The target is a bacterial EthD family reductase.

Target sequence: SGAEPTIVLNVLYNEPSDPDAFERYYAETHLPLVDKIAGISRAVLTKGLPGPDGSKPPFYRTAQIFFADAAQMAASMGSPEGAAA

Starting nanobody binder, numbered sequentially along the chain: QVQLVESGGGPVEAGGSLRLSCAASGRTSSIELLAWFRQAPGKEREFLSVLTVEGNSTSIADSVKGRFTMSRDPAKITVYLQMNGLKPEDTAVYYCAATKFEVEDAPDSEKYYFDWGQGTQVTVSS

Modelled complex:
């Protein structure tokens, strides 16, 4: 039936020492691996913006990975595809 | 997996119109964004338009604004690119692309799209 309880895996990335290298890894390696994980209902990718005074955001990037329930999250993240990501 | 198939390309005279279609099949319920890109000979691939499946909202690149319109069949995951006032510089292979990721920073960047059609050729003669 409905997936009213939703489990969210929050992924938080600190500022990398080389943002260009991180972005290449993220788009070319990490995201293709995440894309192969079955059972993810939604994935939201954000990039932190500087504050109004130019200050750095608390996290460089975040991702919210949604699953229908805890059993689905365990199955997805425990799969070969989940382990690779 | 998601399979995308473009159709509707072909030769057209300058000033003419074409309507491209992209039919999605497979695990379409996970698609968050559908987009059109094109690649002209000798050029890098160019973003044209993106549609958010959830909100059914669209965005279009400034270079084609007013001439191209993206839309979706409300009953299924089929998107269209209506191209009016075609010019020789619109000659390119047109691609449909999809991603399951809600990309908030750069939804126009091709690197976030992991499902791609084979492309359909549009050739605009003068």
């Amino acid at each position: 039936s409905g997936a009213e309880p939703t489990i969210v895996l929050n992924v938080l990335y600190n500022e990398p020492s080389d943002p260009d290298a991180f972005e290449r890894y993220y788009a070319e390696t990490h995201l293709p691996l995440v894309d192969k994980i079955a059972g993810i209902s939604r994935a939201v990718l954000t990039k932190g913006l500087p504050g109004p005074d130019g200050s750095k955001p608390p996290f460089y990037r975040t991702a919210q990975i949604f699953f229908a329930d805890a059993a689905q999250m365990a199955a997805s993240m425990g799969s070969p595809e989940g382990a690779a990501a | 997996q998601v399979q995308l198939v473009e159709s509707g390309g072909g030769p057209v005279e300058a000033g003419g119109s074409l309507r491209l279609s992209c039919a999605a099949s497979g695990r379409t319920s996970s698609i968050e964004l559908l987009a059109w890109f094109r690649q002209a000979p000798g050029k890098e691939r160019e973003f044209l338009s993106v549609l958010t499946v959830e909100g059914n909202s669209t965005s279009i690149a400034d270079s084609v604004k007013g001439r191209f319109t993206m839309s979706r069949d409300p009953a299924k995951i089929t998107v269209y690119l209506q191209m009016n006032g075609l010019k020789p510089e619109d000659t390119a292979v047109y691609y449909c692309a999809a991603t399951k990721f809600e990309v908030e920073d750069a939804p126009d960047s091709e690197k976030y799209y992991f499902d791609w059609g084979q492309g359909t050729q549009v050739t605009v003669s003068s």

All structures and binding effects described here are computed predictions rather than measurements.

The first variant changes Phe101 to Trp, Tyr112 to Phe and Phe114 to Leu in the binder's CDR3, with no predicted change from the starting design. Trp101 covers the same patch as Phe101, formed by target Leu31, Val34, Asp35, Ala43 and Leu45. Phe112 lacks the hydroxyl to hydrogen-bond with target Arg61, and Leu114 slips off target Leu31 and Pro32. A new salt bridge from binder Lys111 to target Glu23 may offset these losses. The starting design is retained.

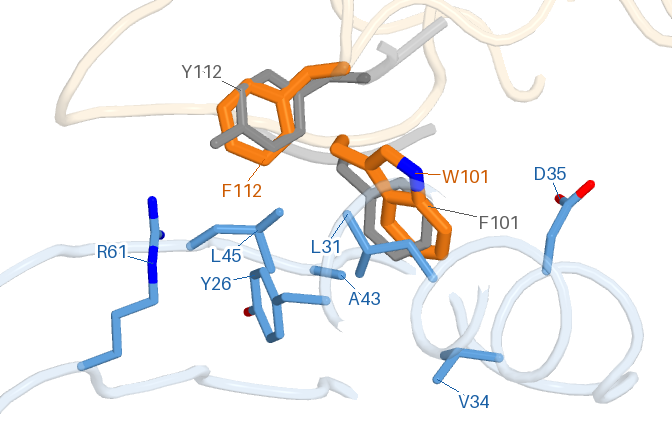
Phe101 to Trp and Tyr112 to Phe are shown near target Leu31, Leu45 and Arg61, with old side chains gray, new ones orange and target residues blue. Each close-up shows one of several predicted models, with close polar atoms joined by dashes; a bond that most other predictions lack is treated as absent in the text.

Substituting Glu54 to Gln, Phe101 to His and Phe114 to Lys is predicted to be strongly unfavorable. The complex cannot be modelled reliably, so the new contacts are unknown. Both phenylalanines lay against target Leu31, and polar replacements probably suit that hydrophobic surface poorly.

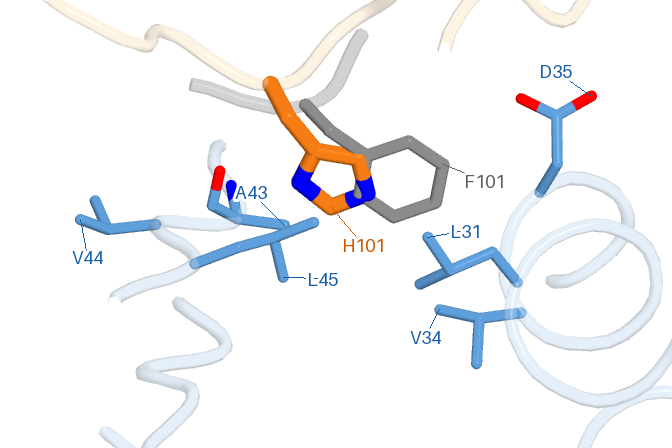
Phe101 to His is overlaid on the earlier design's pose, beside target Leu31, Val34 and Leu45.

Asp105 to Ser with Tyr112 to Val gives much weaker computed binding. No dependable binding geometry emerges. The original CDR3 residues both engaged target Arg61, Asp105 by a salt bridge and Tyr112 by a hydrogen bond, and neither replacement can reproduce its predecessor's interaction.

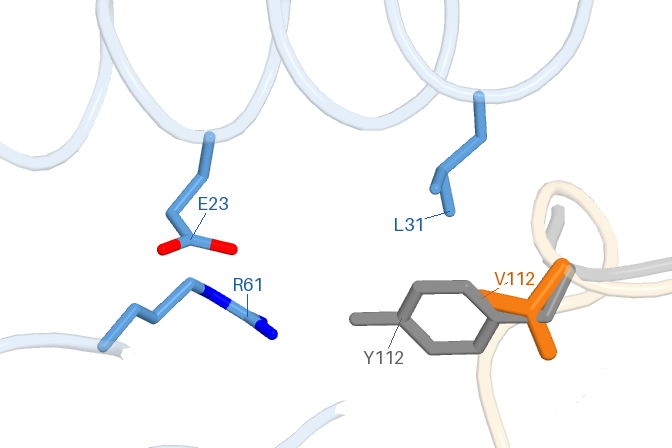
Tyr112 to Val is shown with target Glu23, Leu31 and Arg61.

Arg27 to Ile, Glu32 to Asp and Asp105 to Ser produce a large predicted regression from the best design so far. CDR1 positions 27 and 32 make no lasting contact before or after. Ser105 loses both the salt bridge to target Arg61 and the packing against target Lys47, making it the likeliest cause.

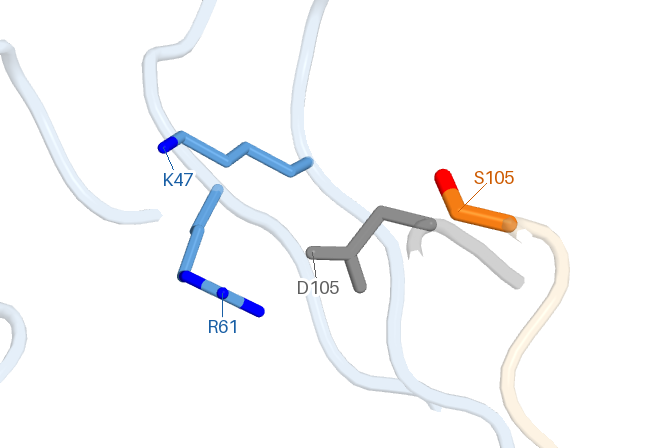
Asp105 to Ser is shown with target Lys47 and Arg61.

The pairing of Glu54 to Arg and Phe101 to Gln is highly unfavorable in the prediction. The binder finds no convincing placement. Glu54, in CDR2, only grazed target Arg42, so the more plausible problem is a polar amide on the largely hydrophobic patch that Phe101 covered.

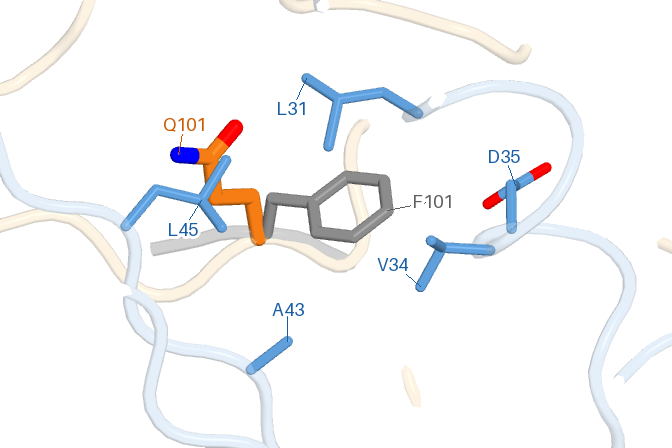
Phe101 to Gln is overlaid on the earlier design's pose, beside target Leu31, Val34 and Leu45.

Computed binding is essentially unaltered by Glu32 to Asn, Phe101 to Met and Tyr112 to Pro. The flexible, nonpolar Met101 keeps the phenylalanine's contacts except target Ala43. Pro112 gives up target Arg61, and binder Glu102 loses its salt bridge to target Arg42. New packing, of Asn32 against target Arg42 and binder Lys100 against target Ile40, may compensate. The starting design stays in place.

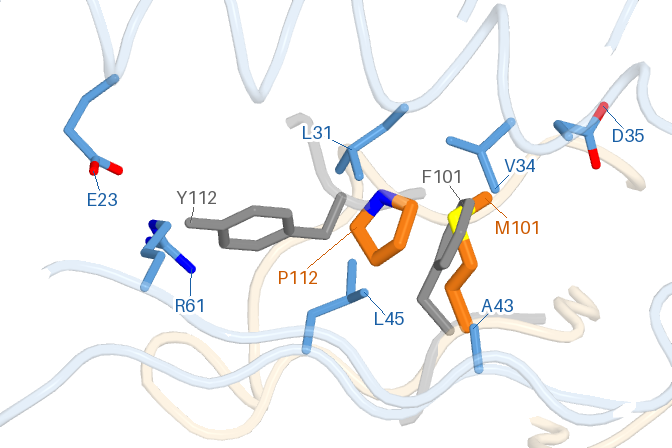
Phe101 to Met and Tyr112 to Pro are shown with target Leu31, Val34, Leu45 and Arg61.

Glu54 to Asp with Glu104 to Tyr is a predicted regression. Asp54 loses a marginal contact. Glu104, in CDR3, made a backbone hydrogen bond with target Leu45 and lay against target Val44 and Thr46, but Tyr104 keeps only Val44. The bulky ring may disturb the pairing with this target strand.

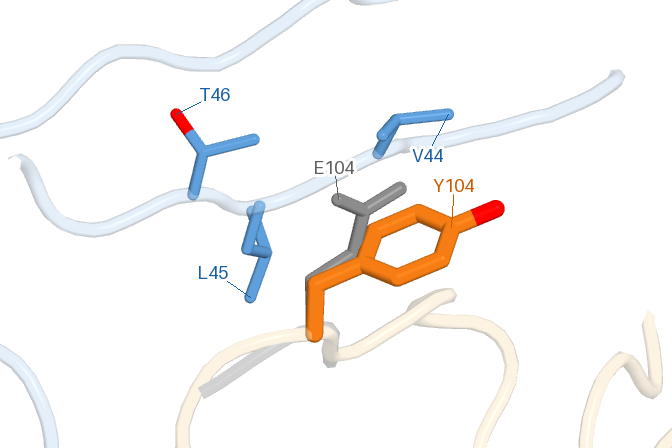
Glu104 to Tyr is shown with target Val44, Leu45 and Thr46.

Lys100 to Asn, Asp105 to Gln and Phe114 to Tyr, all in CDR3, are modelled as very unfavorable. Asn100 hydrogen-bonds to target Asp35 but loses the lysine's packing there. Tyr114 stays on target Leu31 and Pro32 and bonds to the backbone of target Ala27. Neutral Gln105 trades the salt bridge with target Arg61 for a hydrogen bond to the backbone of target Lys47, again suggesting that the charge matters.

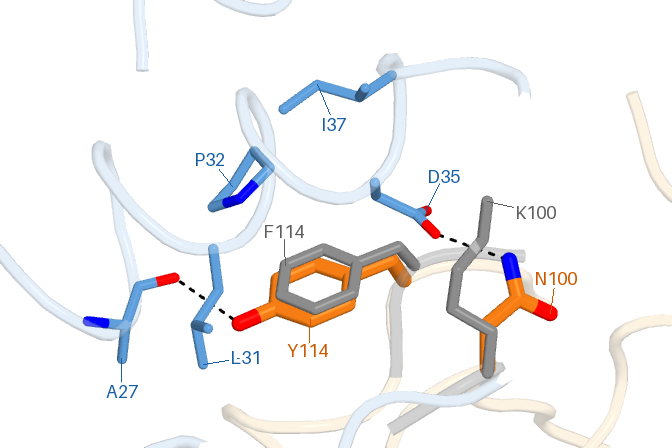
Phe114 to Tyr and Lys100 to Asn are shown with target Ala27, Leu31, Pro32 and Asp35.

Far weaker binding is computed for Phe101 to Leu, Glu102 to Asp and Glu104 to Phe. The modelled arrangement is too uncertain to assign contacts. All three alter the CDR3 segment that runs along the target strand, where Glu102 formed backbone hydrogen bonds with target Ala43 and Leu45 and a salt bridge with target Arg42.

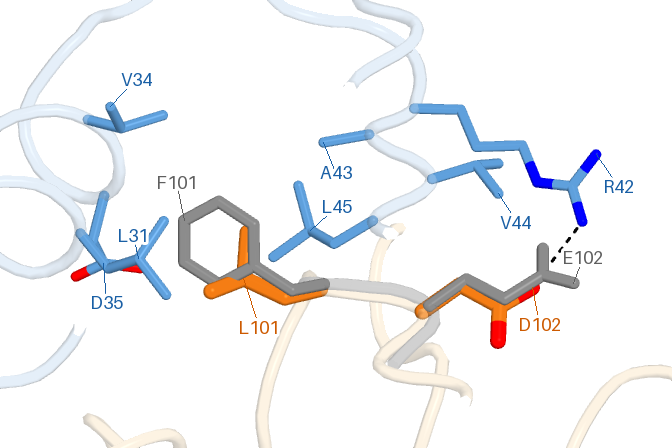
Glu102 to Asp and Phe101 to Leu are shown with target Leu31, Arg42, Ala43 and Leu45.

Glu54 to Arg with Lys111 to Arg is a predicted improvement on the best design so far. Arg111, in CDR3, rests on target Ala27 as the lysine did. Arg54 now packs against target Arg42 despite their like charges. Arginine side chains can stack, which might help, but neither substitution is tested alone. Both are carried forward, and their success points to Gln101 as the problem in the earlier Arg54 variant.

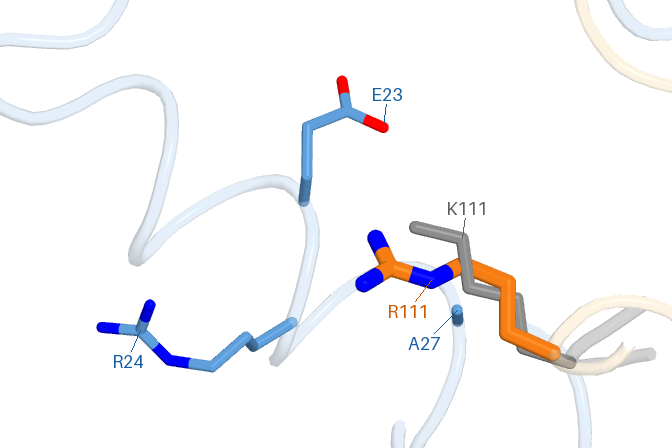
Lys111 to Arg is shown with target Glu23, Arg24 and Ala27.

Phe101 to Leu, Arg111 to Pro and Tyr112 to Phe are predicted to be markedly unfavorable. Leu101 reaches only target Leu31 and Leu45, leaving Val34, Asp35 and Ala43. Pro111 still touches target Ala27, while Phe112 drops the hydrogen bond to target Arg61. Since Phe112 was tolerated earlier, suspicion falls on the reduced coverage at 101, although the proline may also constrain the loop.

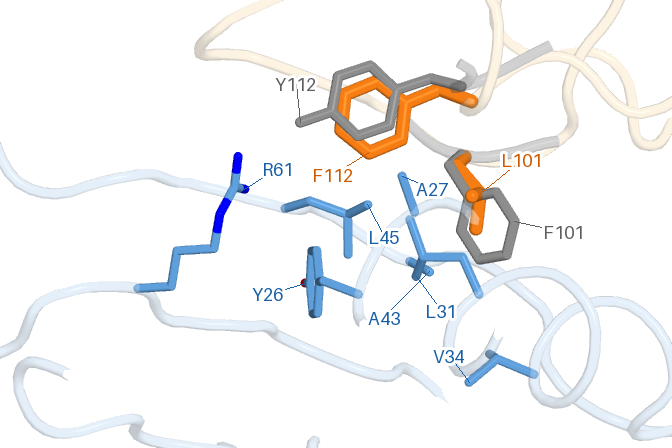
Phe101 to Leu and Tyr112 to Phe are shown with target Leu31, Val34, Leu45 and Arg61.

Glu32 to Gly, Val53 to Thr and Glu104 to Val give tighter computed binding. Gly32 and Thr53 have no persistent target contact. Val104 preserves the backbone hydrogen bond to target Leu45 and packs against Leu45 and Thr46. Valine favors strand conformations, which plausibly suits this pairing. Binder Arg54 also gains a hydrogen bond to the backbone of target Ser41. The credit cannot be divided, and all three substitutions are kept.

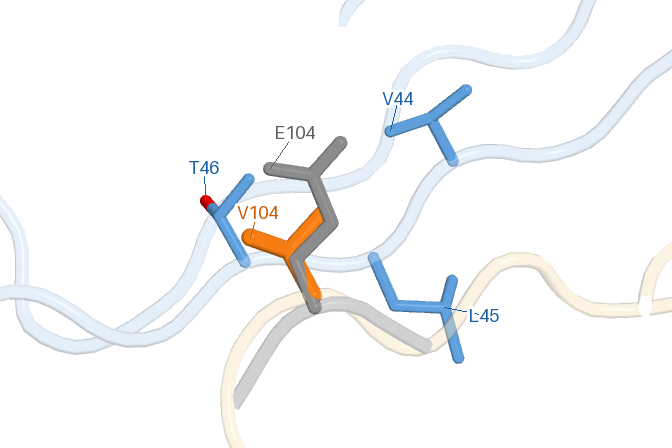
Glu104 to Val is shown with target Val44, Leu45 and Thr46.

Leu33 to Met, Leu34 to Met and Lys100 to Gln bring no appreciable predicted change from the best design so far. Both CDR1 positions remain off the interface. Gln100 replaces the lysine's salt bridge and backbone hydrogen bond at target Asp35 with a neutral hydrogen bond, suggesting that a positive charge is dispensable here. The variant is not adopted.

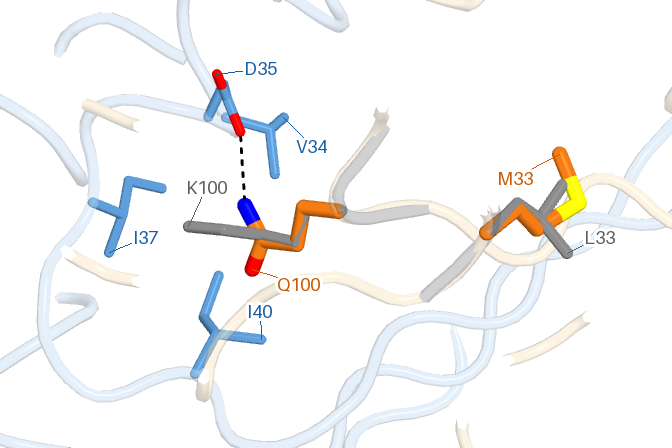
Lys100 to Gln and Leu33 to Met are shown with target Val34, Asp35 and Ile40.

The combination of Leu34 to Met, Gly55 to Thr and Lys100 to Met is favorable in the prediction. Binder Met34 and Thr55 make no sustained target contact. Met100 gives up the polar interactions with target Asp35 and instead packs against it and Ile40, in a target loop. This nonpolar contact is the most direct explanation, though it is not isolated. All three substitutions are carried forward.

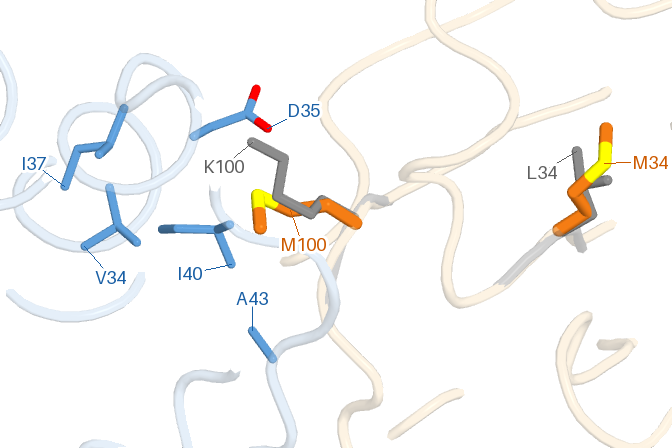
Lys100 to Met and Leu34 to Met are shown with target Val34, Asp35 and Ile40.

Weaker binding is computed for Arg54 to Glu, Met100 to Asn and Phe114 to Leu. Glu54 forms a salt bridge with target Arg42, but Asn100 loses target Ile40 and Leu114 loses target Leu31. The added charge pair apparently does not make up for the lost hydrophobic packing.

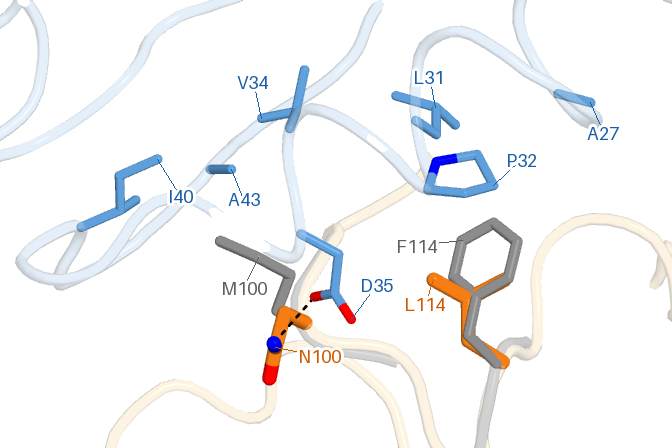
Phe114 to Leu and Met100 to Asn are shown with target Leu31, Pro32, Asp35 and Ile40.

Phe101 to Leu with Phe114 to Ser is a large predicted regression. Leu101 again contacts only target Leu31 and Leu45, and the small Ser114 leaves target Leu31 and Pro32. Removing both rings probably leaves too much of the target helix uncovered.

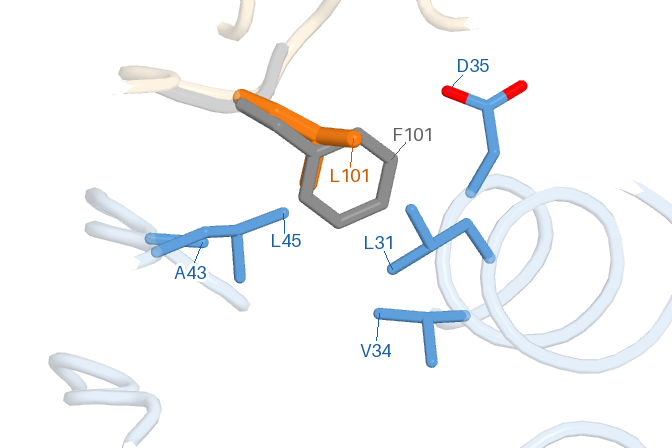
Phe101 to Leu is shown with target Leu31, Val34, Ala43 and Leu45.

Arg27 to Lys, Arg111 to Gln and Phe114 to Tyr have almost no predicted effect. Gln111 stays on target Ala27, and Tyr114 keeps the ring contacts with target Leu31 and Pro32. New hydrogen bonds to the target backbone, from Lys27 to Asp35 and from Tyr114 to Ala27, bring no net gain, so the substitutions are not kept.

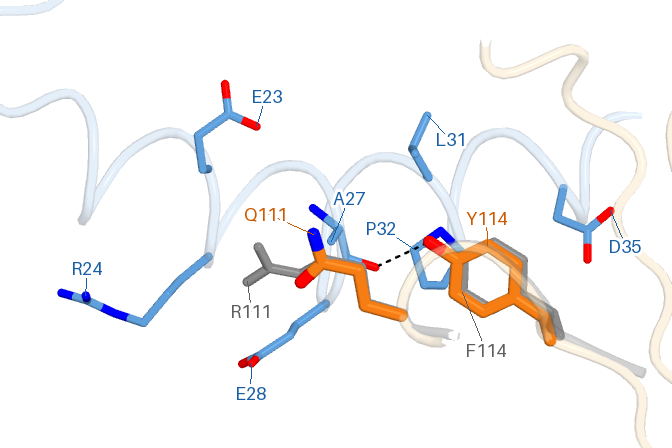
Phe114 to Tyr and Arg111 to Gln are shown with target Ala27, Leu31 and Pro32.

Computed binding is much weaker with Arg54 to Trp, Val103 to Phe and Arg111 to Tyr. Trp54 still lies against target Arg42, and Phe103 gains packing on target Leu31 and Leu45. However, Tyr111 only brushes target Ala27, and binder Val104 loses its packing on Leu45. Crowding is possible, but the contacts do not explain the size of the loss.

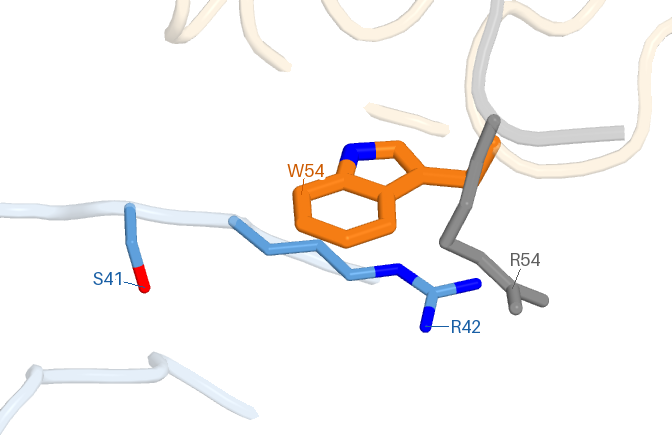
Arg54 to Trp is shown with target Ser41 and Arg42.

Glu102 to Met with Tyr112 to Trp is a predicted regression from the best design so far. Met102 retains the backbone hydrogen bonds but cannot form the salt bridge to target Arg42. Trp112 adds contact with target Tyr26 and loses the hydrogen bond to target Arg61, while binder Val104 no longer packs against the strand. These losses probably act together.

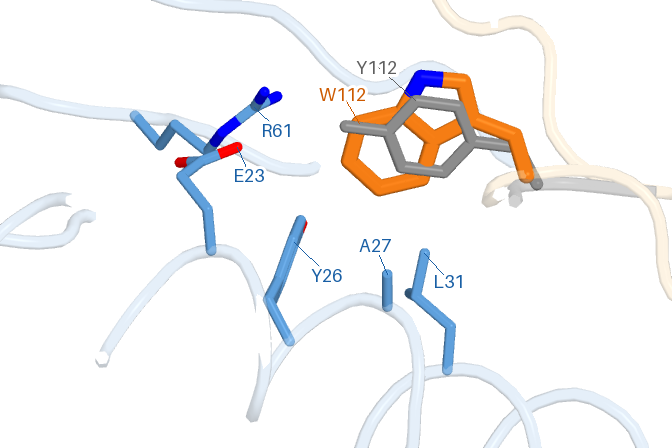
Tyr112 to Trp is shown with target Tyr26, Ala27, Leu31 and Arg61.

The best design overall has a confidently modelled interface and is predicted to bind far better than the start. It carries Glu32 to Gly, Leu34 to Met, Val53 to Thr, Glu54 to Arg, Gly55 to Thr, Lys100 to Met, Glu104 to Val and Lys111 to Arg.

Final sequence: QVQLVESGGGPVEAGGSLRLSCAASGRTSSIGLMAWFRQAPGKEREFLSVLTTRTNSTSIADSVKGRFTMSRDPAKITVYLQMNGLKPEDTAVYYCAATMFEVVDAPDSERYYFDWGQGTQVTVSS

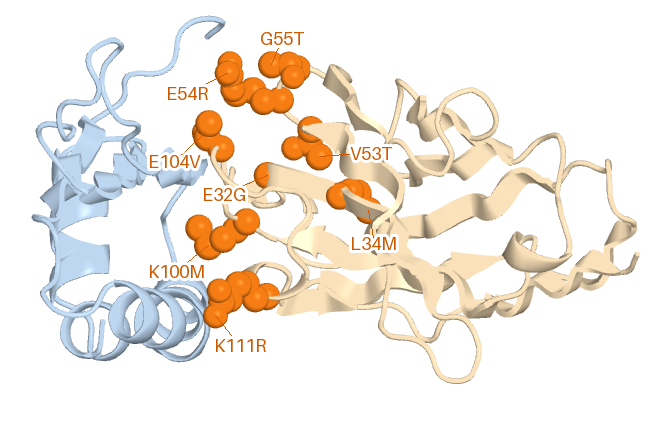
The final complex is shown with the target pale blue, the binder pale orange and side chains that differ from the start as orange spheres.

The predictions favor a binder whose CDR3 pairs with the target strand at Ala43 and Leu45 and covers the hydrophobic surface around target Leu31. Because substitutions were always combined, the preferences at individual positions are inferences. Binder position 101 needs a nonpolar side chain long or broad enough to reach target Val34 as well as Leu31 and Leu45: Phe serves, and Trp and Met appear tolerated. Along the strand, the favored residues are Glu102, facing target Arg42, and a compact Val104, followed by Asp105 for the salt bridge to target Arg61. Met100 suits target Ile40, and Phe or Tyr at 114 suits target Leu31 and Pro32. Arg54, Arg111 and Tyr112 complete the preferred interface, although the latter two positions accept some alternatives.

The predictions argue against Leu or polar residues at 101, aromatic rings at 104, Asn at 100, loss of the charge at 105, and Ser or Lys at 114. They also give little reason to add hydrogen bonds or salt bridges at the expense of hydrophobic packing.